Engineer: The target is a DUF3788 domain-containing protein: MLTVIGTKAALWSEFRTYLATHYDHEPNLSIGKKEHDWTIRYRKSGKTLVTLSPEKNGFCVLVVLGKDEVTRAVEADLNPYVKHIFETAKQYHDGRWLWIRPRNKKDIESIKTLLRVKKRPKMTSEK

The starting nanobody is: QVQLQESGGGLVQPGGSLRLSCAASGRTDGILLMSWFRQAPGKEREFVAVAAPILDRTFYADSVQGRFTVSRDDAKNTVYLQMNSLKPEDTAVYYCAIGRLSDSGRLKFYWGQGTQVTVSA

Analyst: All structures and binding outcomes here come from prediction, not measurement.

Engineer: The first step is L33I+R106I, with residues numbered sequentially along each chain. Binder L33 in CDR1 rests on target L29, while R106 in CDR3 touches target H36 and forms a salt bridge with D37. Would the variant outcompete the starting design?

Analyst: No, it is predicted to lose, so the start remains the working design. No reliable binding pose emerges. Removing the salt bridge may contribute, but either change could be responsible.

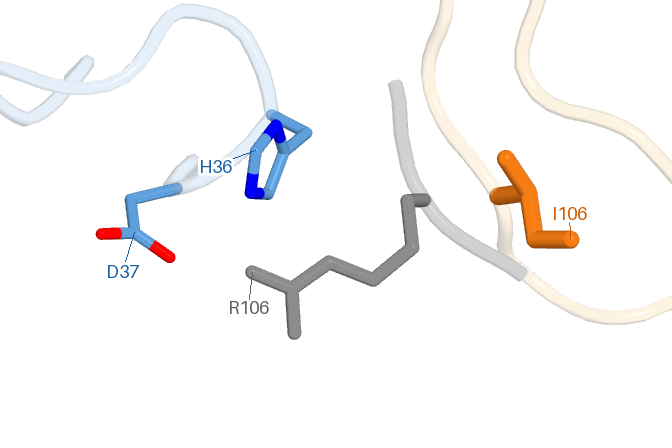
R106I is overlaid on the earlier pose near target H36 and D37, with the old side chain gray, the new one orange and target residues blue. Throughout, dashed lines are the polar contacts of just the one model drawn; the text follows the consensus of the predictions, so the two can differ.

Engineer: Binder P53 in CDR2 touches target M1, and L101 in CDR3 lies against target V4 and E55. If we make P53V+L101I, do we lose affinity?

Analyst: No, predicted affinity is about level, and the changes are not carried forward. V53 grazes target L2, I101 keeps both partners, and binder R106 loses its salt bridge. The similarly sized isoleucine seems able to stand in for leucine.

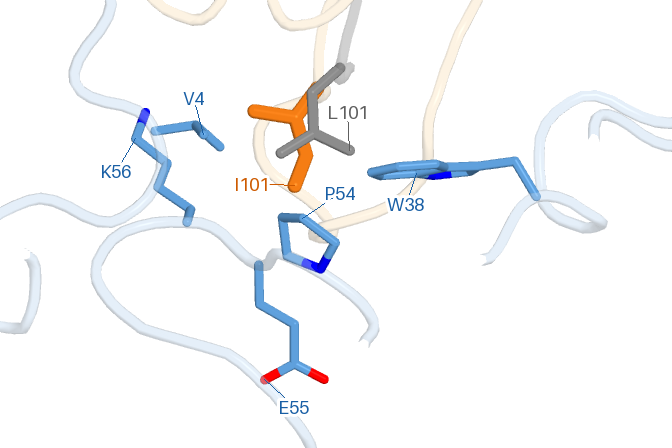
L101I is shown with target V4, W38, P54, E55 and K56.

Engineer: In CDR2, R57 forms a salt bridge with target E26 and touches P27, while F59 covers target L29. Binder K108 has no stable contact. After R57H+F59L+K108R, does binding go down?

Analyst: Yes, predicted binding goes down, and the pose is uncertain. Histidine is shorter than arginine and mostly neutral, so it probably cannot keep the salt bridge, though the other changes may also matter.

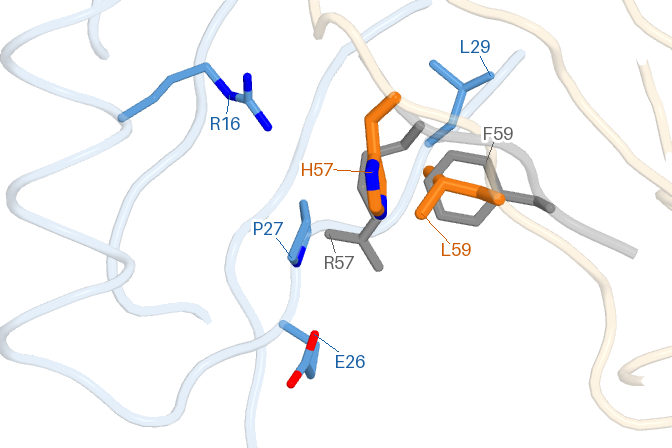
R57H and F59L are shown with target R16, E26, P27 and L29.

Engineer: Binder S102 in CDR3 makes no lasting contact. Does S102G give a better or a worse binder?

Analyst: Neither; the prediction is comparable, and we keep serine. Glycine finds no steady partner either, suggesting this side chain contributes little.

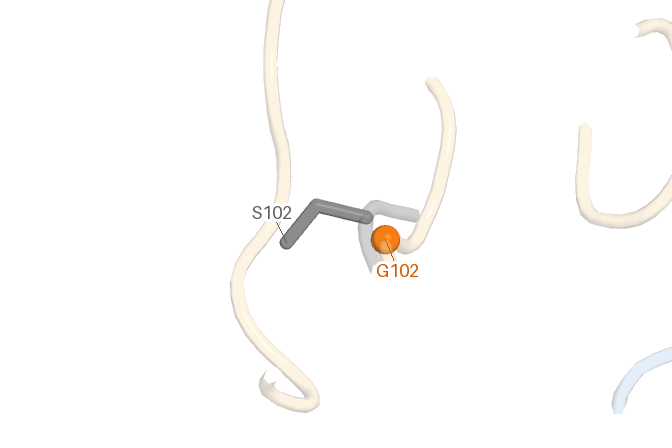
S102G is shown with no target residue close enough to draw.

Engineer: In CDR3, G99 has no steady partner and F109 leans on target I31. Would G99S+F109W outcompete the working design?

Analyst: Yes, by a large predicted margin, and it becomes the working design. S99 touches and hydrogen-bonds to target W38. W109 lies against target H36 and W38 and hydrogen-bonds to the H36 backbone.

The pose shifts, bringing binder L32, L33 and V50 against target P54, W38 and L29, respectively. Binder R106 loses its salt bridge, and I54 its backbone bond to target W12. The new hydroxyl and indole NH offer bonds the old residues could not, which may explain the gain, but this step cannot divide the credit.

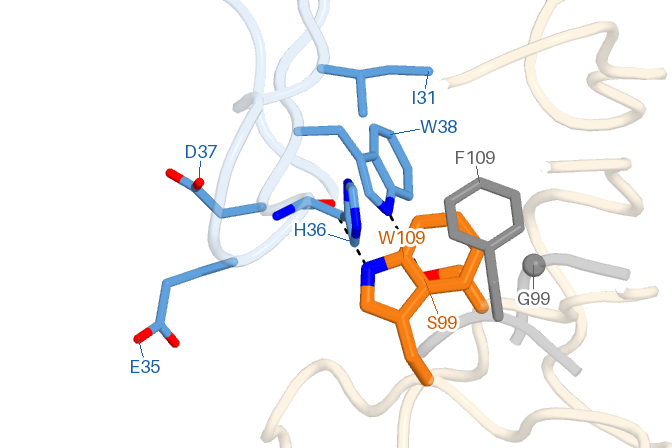
F109W and G99S are shown with target I31, E35, H36, D37 and W38.

Engineer: Binder S102 and G105 graze target K56, while W109 holds target H36 and W38. If we make S102G+G105N+W109F, do we lose affinity?

Analyst: Yes, predicted affinity falls sharply. F109 moves to target E35, and binder S99 lets go of W38. N105 touches target E55 and bonds to the K56 backbone, and binder D103 forms a salt bridge with K56. These gains apparently cannot replace the contacts around target H36 and W38.

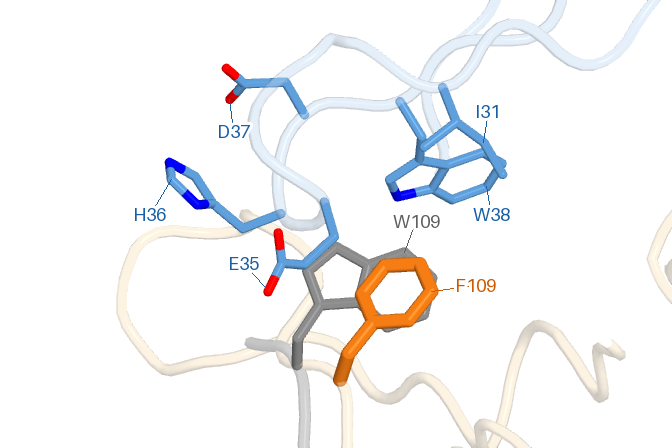
W109F is shown with target I31, E35, H36, D37 and W38.

Engineer: Binder L32 nestles among target V4, W38 and P54, R57 pairs with target E26, and L107 touches target W38. After L32F+R57K+L107I, does binding go down?

Analyst: Yes, it is predicted to drop steeply. There is no dependable pose to inspect. Phenylalanine might crowd the space beside target W38, but its effect cannot be separated from the others.

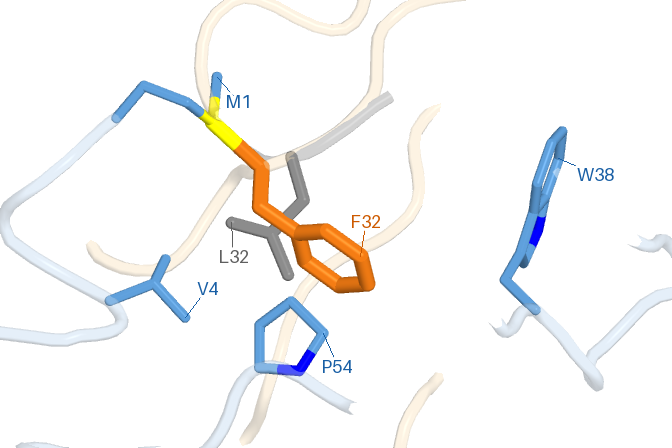
L32F is shown with target M1, V4, W38 and P54.

Engineer: Binder L55 touches target I40, F59 lies over target N28 and L29, and D103 grazes target K56. Does L55Y+F59K+D103Y give a better or a worse binder?

Analyst: A much worse one in the prediction, with no settled pose. Lysine would put charge against a hydrophobic strand residue, and tyrosine may be too bulky at binder position 55. Either could contribute.

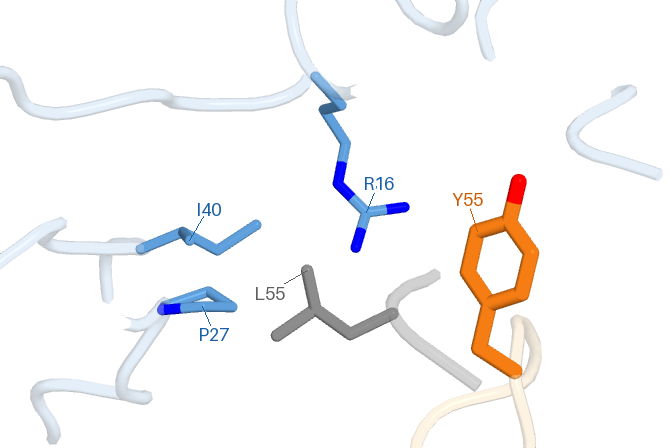
L55Y is overlaid on the earlier pose near target R16, P27 and I40.

Engineer: Would L55Y+L107I, replacing the leucines on target I40 and W38, outcompete the working design?

Analyst: No, it is expected to lose heavily, again without a reliable pose. Both sites may be sensitive to side-chain shape. Each change has now appeared in two losing combinations, but neither has appeared alone.

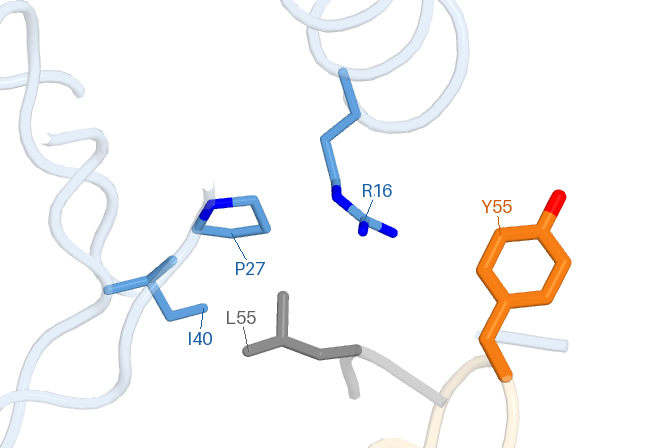
L55Y from this variant is overlaid on the earlier pose beside target R16, P27 and I40.

Engineer: Binder L32 contacts target V4, W38 and P54, V50 in CDR2 meets target L29, and S102 brushes target K56. If we make L32I+V50E+S102T, do we lose affinity?

Analyst: Yes, computed affinity falls a long way, and the binder cannot be placed confidently. Burying glutamate against target L29 is a plausible cause, though it is not isolated.

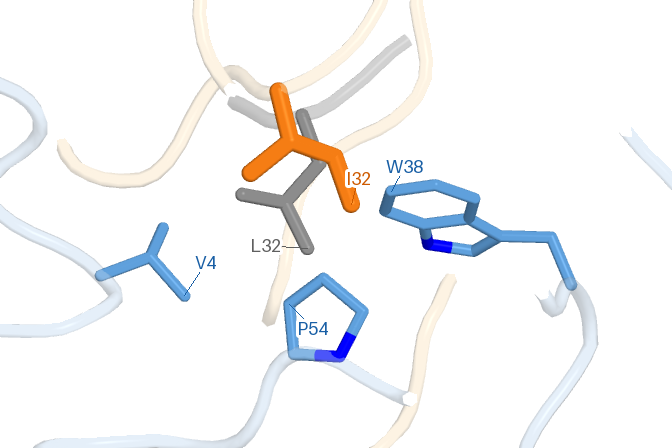
L32I is shown with target V4, W38 and P54.

Engineer: Binder P53 now only skims target L2. After P53I, does binding go down?

Analyst: No, predicted binding goes up instead, and P53I joins the working design. I53 itself just grazes target M1, but its neighbour I54 gains contacts with target W38 and I40. Removing proline's backbone constraint may let CDR2 settle more closely.

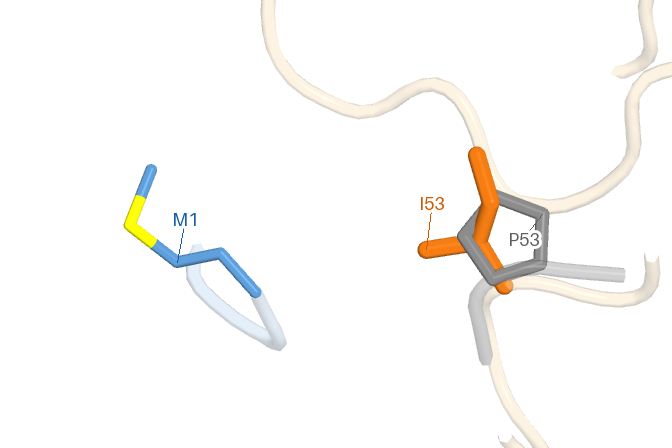
P53I is shown with target M1.

Engineer: Binder L33 sits against target L29 and W38. Does L33Q give a better or a worse binder?

Analyst: A far worse binder is predicted, with no trustworthy pose. A polar amide between those hydrophobic side chains would probably give up water without finding replacement hydrogen bonds.

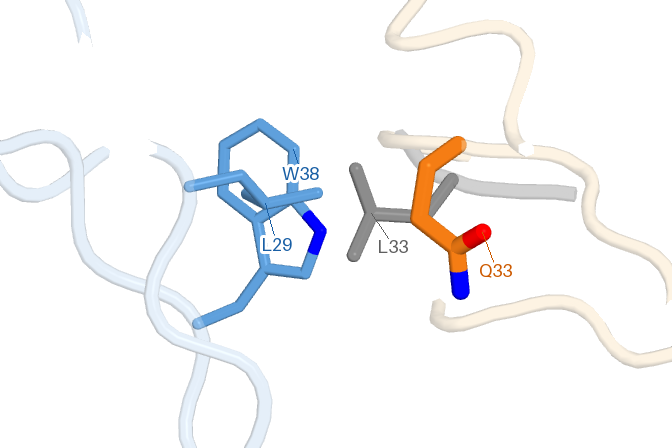
L33Q is shown with target L29 and W38.

Engineer: Binder V50 rests on target L29, which A52 just reaches, and R57 still engages target E26 and P27. Would V50I+A52V+R57M outcompete the working design?

Analyst: No, it is predicted to fall far behind, with its placement unresolved. Methionine cannot form the salt bridge, and the two enlarged side chains may crowd target L29. The step does not distinguish these explanations.

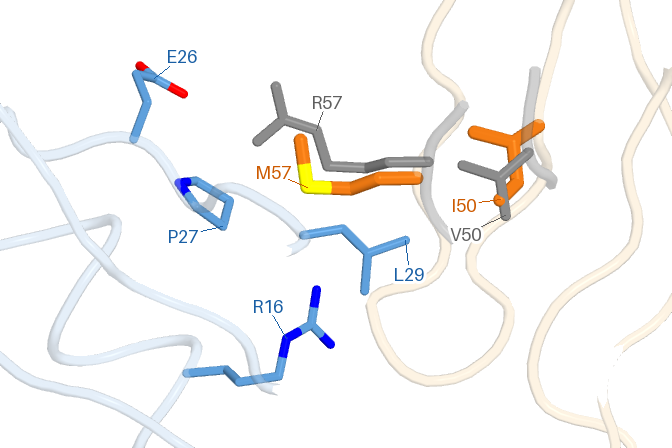
R57M and V50I are shown with target R16, E26, P27 and L29.

Engineer: Binder W109 contacts target H36 and W38 and bonds to the H36 backbone. If we make W109H, do we lose affinity?

Analyst: Yes, modelled affinity falls greatly. H109 touches target E35 and bonds to that backbone instead. Binder L32 and F59 lose some packing, although L55 and R106 gain hydrogen bonds to target R16 and H36. Hydrogen bonding alone seems insufficient: like phenylalanine earlier, histidine lacks the large indole that spans target H36 and W38.

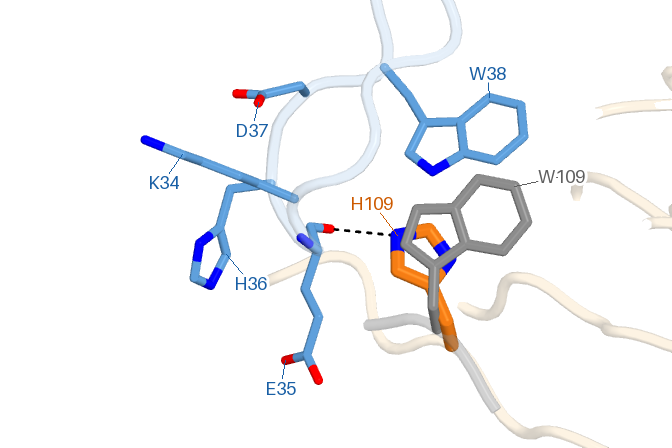
W109H is shown with target K34, E35, H36, D37 and W38.

Engineer: Binder F59 lies along target P27, N28 and L29. After F59E, does binding go down?

Analyst: Yes, it drops markedly in the prediction, leaving no clear pose. This strand probably favors a broad nonpolar face over a charge, which also fits the losing combinations that put lysine or the smaller leucine here.

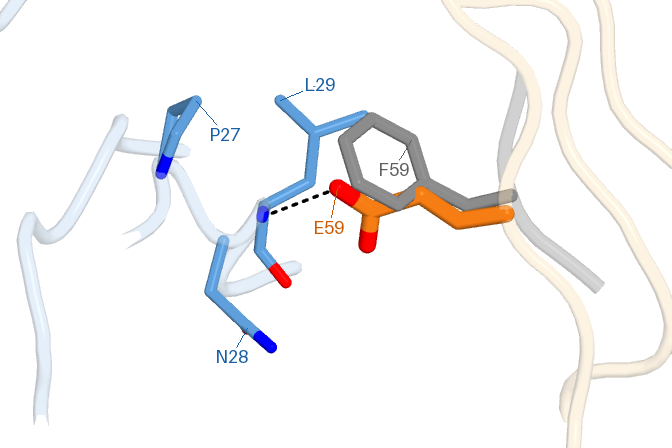
F59E is shown with target P27, N28 and L29.

Engineer: Binder L32 touches target V4, W38 and P54, D103 brushes target K56, and L107 rests on target W38. Does L32A+D103K+L107S give a better or a worse binder?

Analyst: A better one is predicted, and all three enter the working design. A32 retains only the W38 contact, S107 touches and hydrogen-bonds to W38, and K103 grazes target E55 and K56. Binder I54 and L101 gain target V4 and I5, respectively, though binder R27 comes near the similarly charged target K56. Smaller side chains and a new bond may improve the fit around W38, but no single change can be credited.

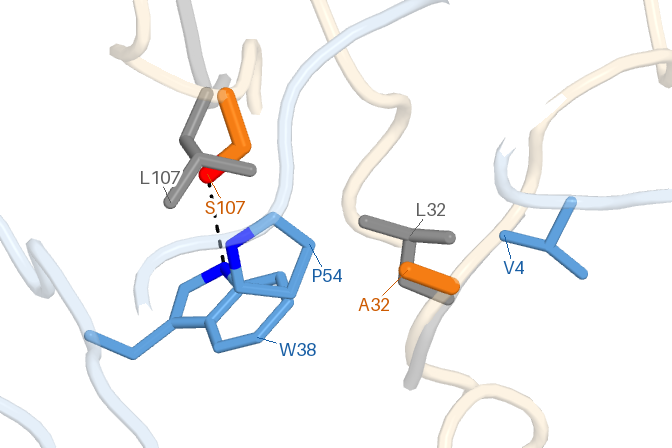
L32A and L107S are shown with target V4, W38 and P54.

Engineer: Binder S102 now bonds to target K56, backbone to backbone, and G105 skims target E55. Would S102G+G105Q outcompete the working design?

Analyst: Plausibly not; they are predicted to be evenly matched, so the working design stays. G102 keeps the bond, which needs no side chain. Q105 reaches target S53, C60 and W99 and makes a backbone hydrogen bond to E55. The contacts do not explain why nothing is gained.

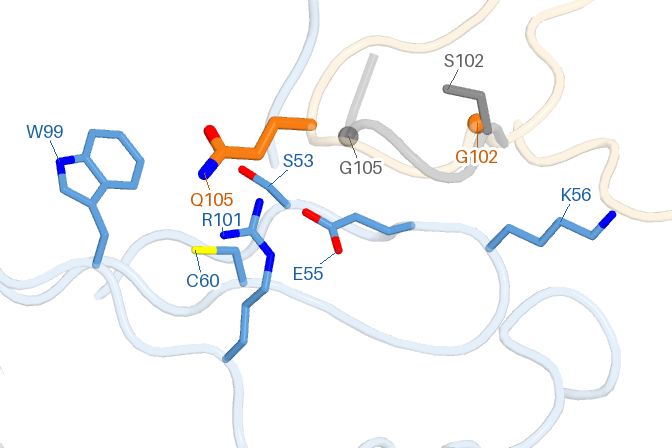
G105Q and S102G are shown with target S53, E55, K56, C60, W99 and R101.

Engineer: Binder L33 contacts target L29 and W38, and G105 still skims target E55. If we make L33I+G105Q, do we lose affinity?

Analyst: Yes, predicted affinity falls. I33 keeps both partners, while Q105 only brushes target E55 and R101, so the contacts offer little explanation. Both variants containing L33I lose, hinting that leucine's shape fits better, though neither isolates it.

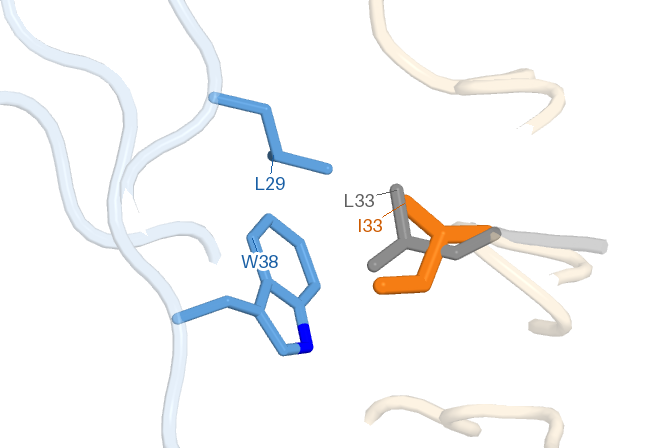
L33I is shown with target L29 and W38.

Engineer: Which design is best overall?

Analyst: The one carrying L32A+P53I+G99S+D103K+L107S+F109W. It has a confidently modelled interface and is predicted to bind far better than the start.

Its sequence is: QVQLQESGGGLVQPGGSLRLSCAASGRTDGIALMSWFRQAPGKEREFVAVAAIILDRTFYADSVQGRFTVSRDDAKNTVYLQMNSLKPEDTAVYYCAISRLSKSGRSKWYWGQGTQVTVSA

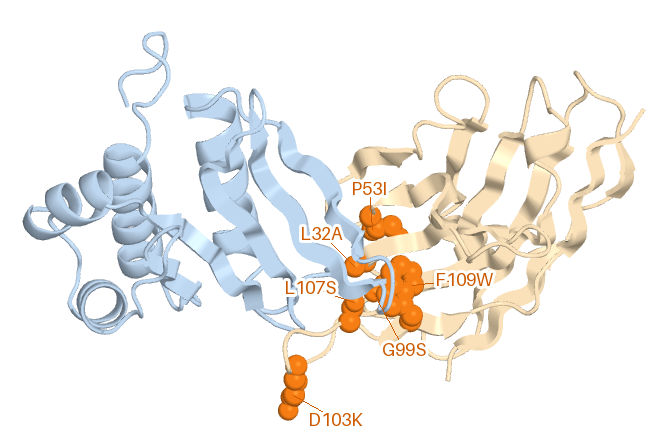
The whole final complex shows the target in pale blue, the binder in pale orange and the side chains that differ from the start as orange spheres.

Engineer: What does this target want from a binder?

Analyst: The predictions favor surrounding target W38 with both packing and hydrogen bonds. In the binder, that means tryptophan at 109, also bonded to the target H36 backbone, and leucine at 33, bridging to target L29. Serines at 99 and 107 and a small residue at 32 complete the arrangement, although their support comes from combined changes.

They also favor hydrophobic cover nearby. Binder I54 and L101 share target V4, I5, W38 and P54, and isoleucine in place of proline at 53 seems to help seat I54. Along the target strands, binder V50 and F59 cover L29, binder L55 meets I40, and binder R57 supplies a positive charge for E26.

The predictions argue against polar or charged side chains facing target L29 and against smaller rings at binder position 109. Every variant replacing binder L55 or R57 also loses, always alongside other changes. Extra contacts from binder position 105 bring no predicted gain in the combinations tried, so preserving the fit around target W38 and L29 appears to matter more than widening the interface.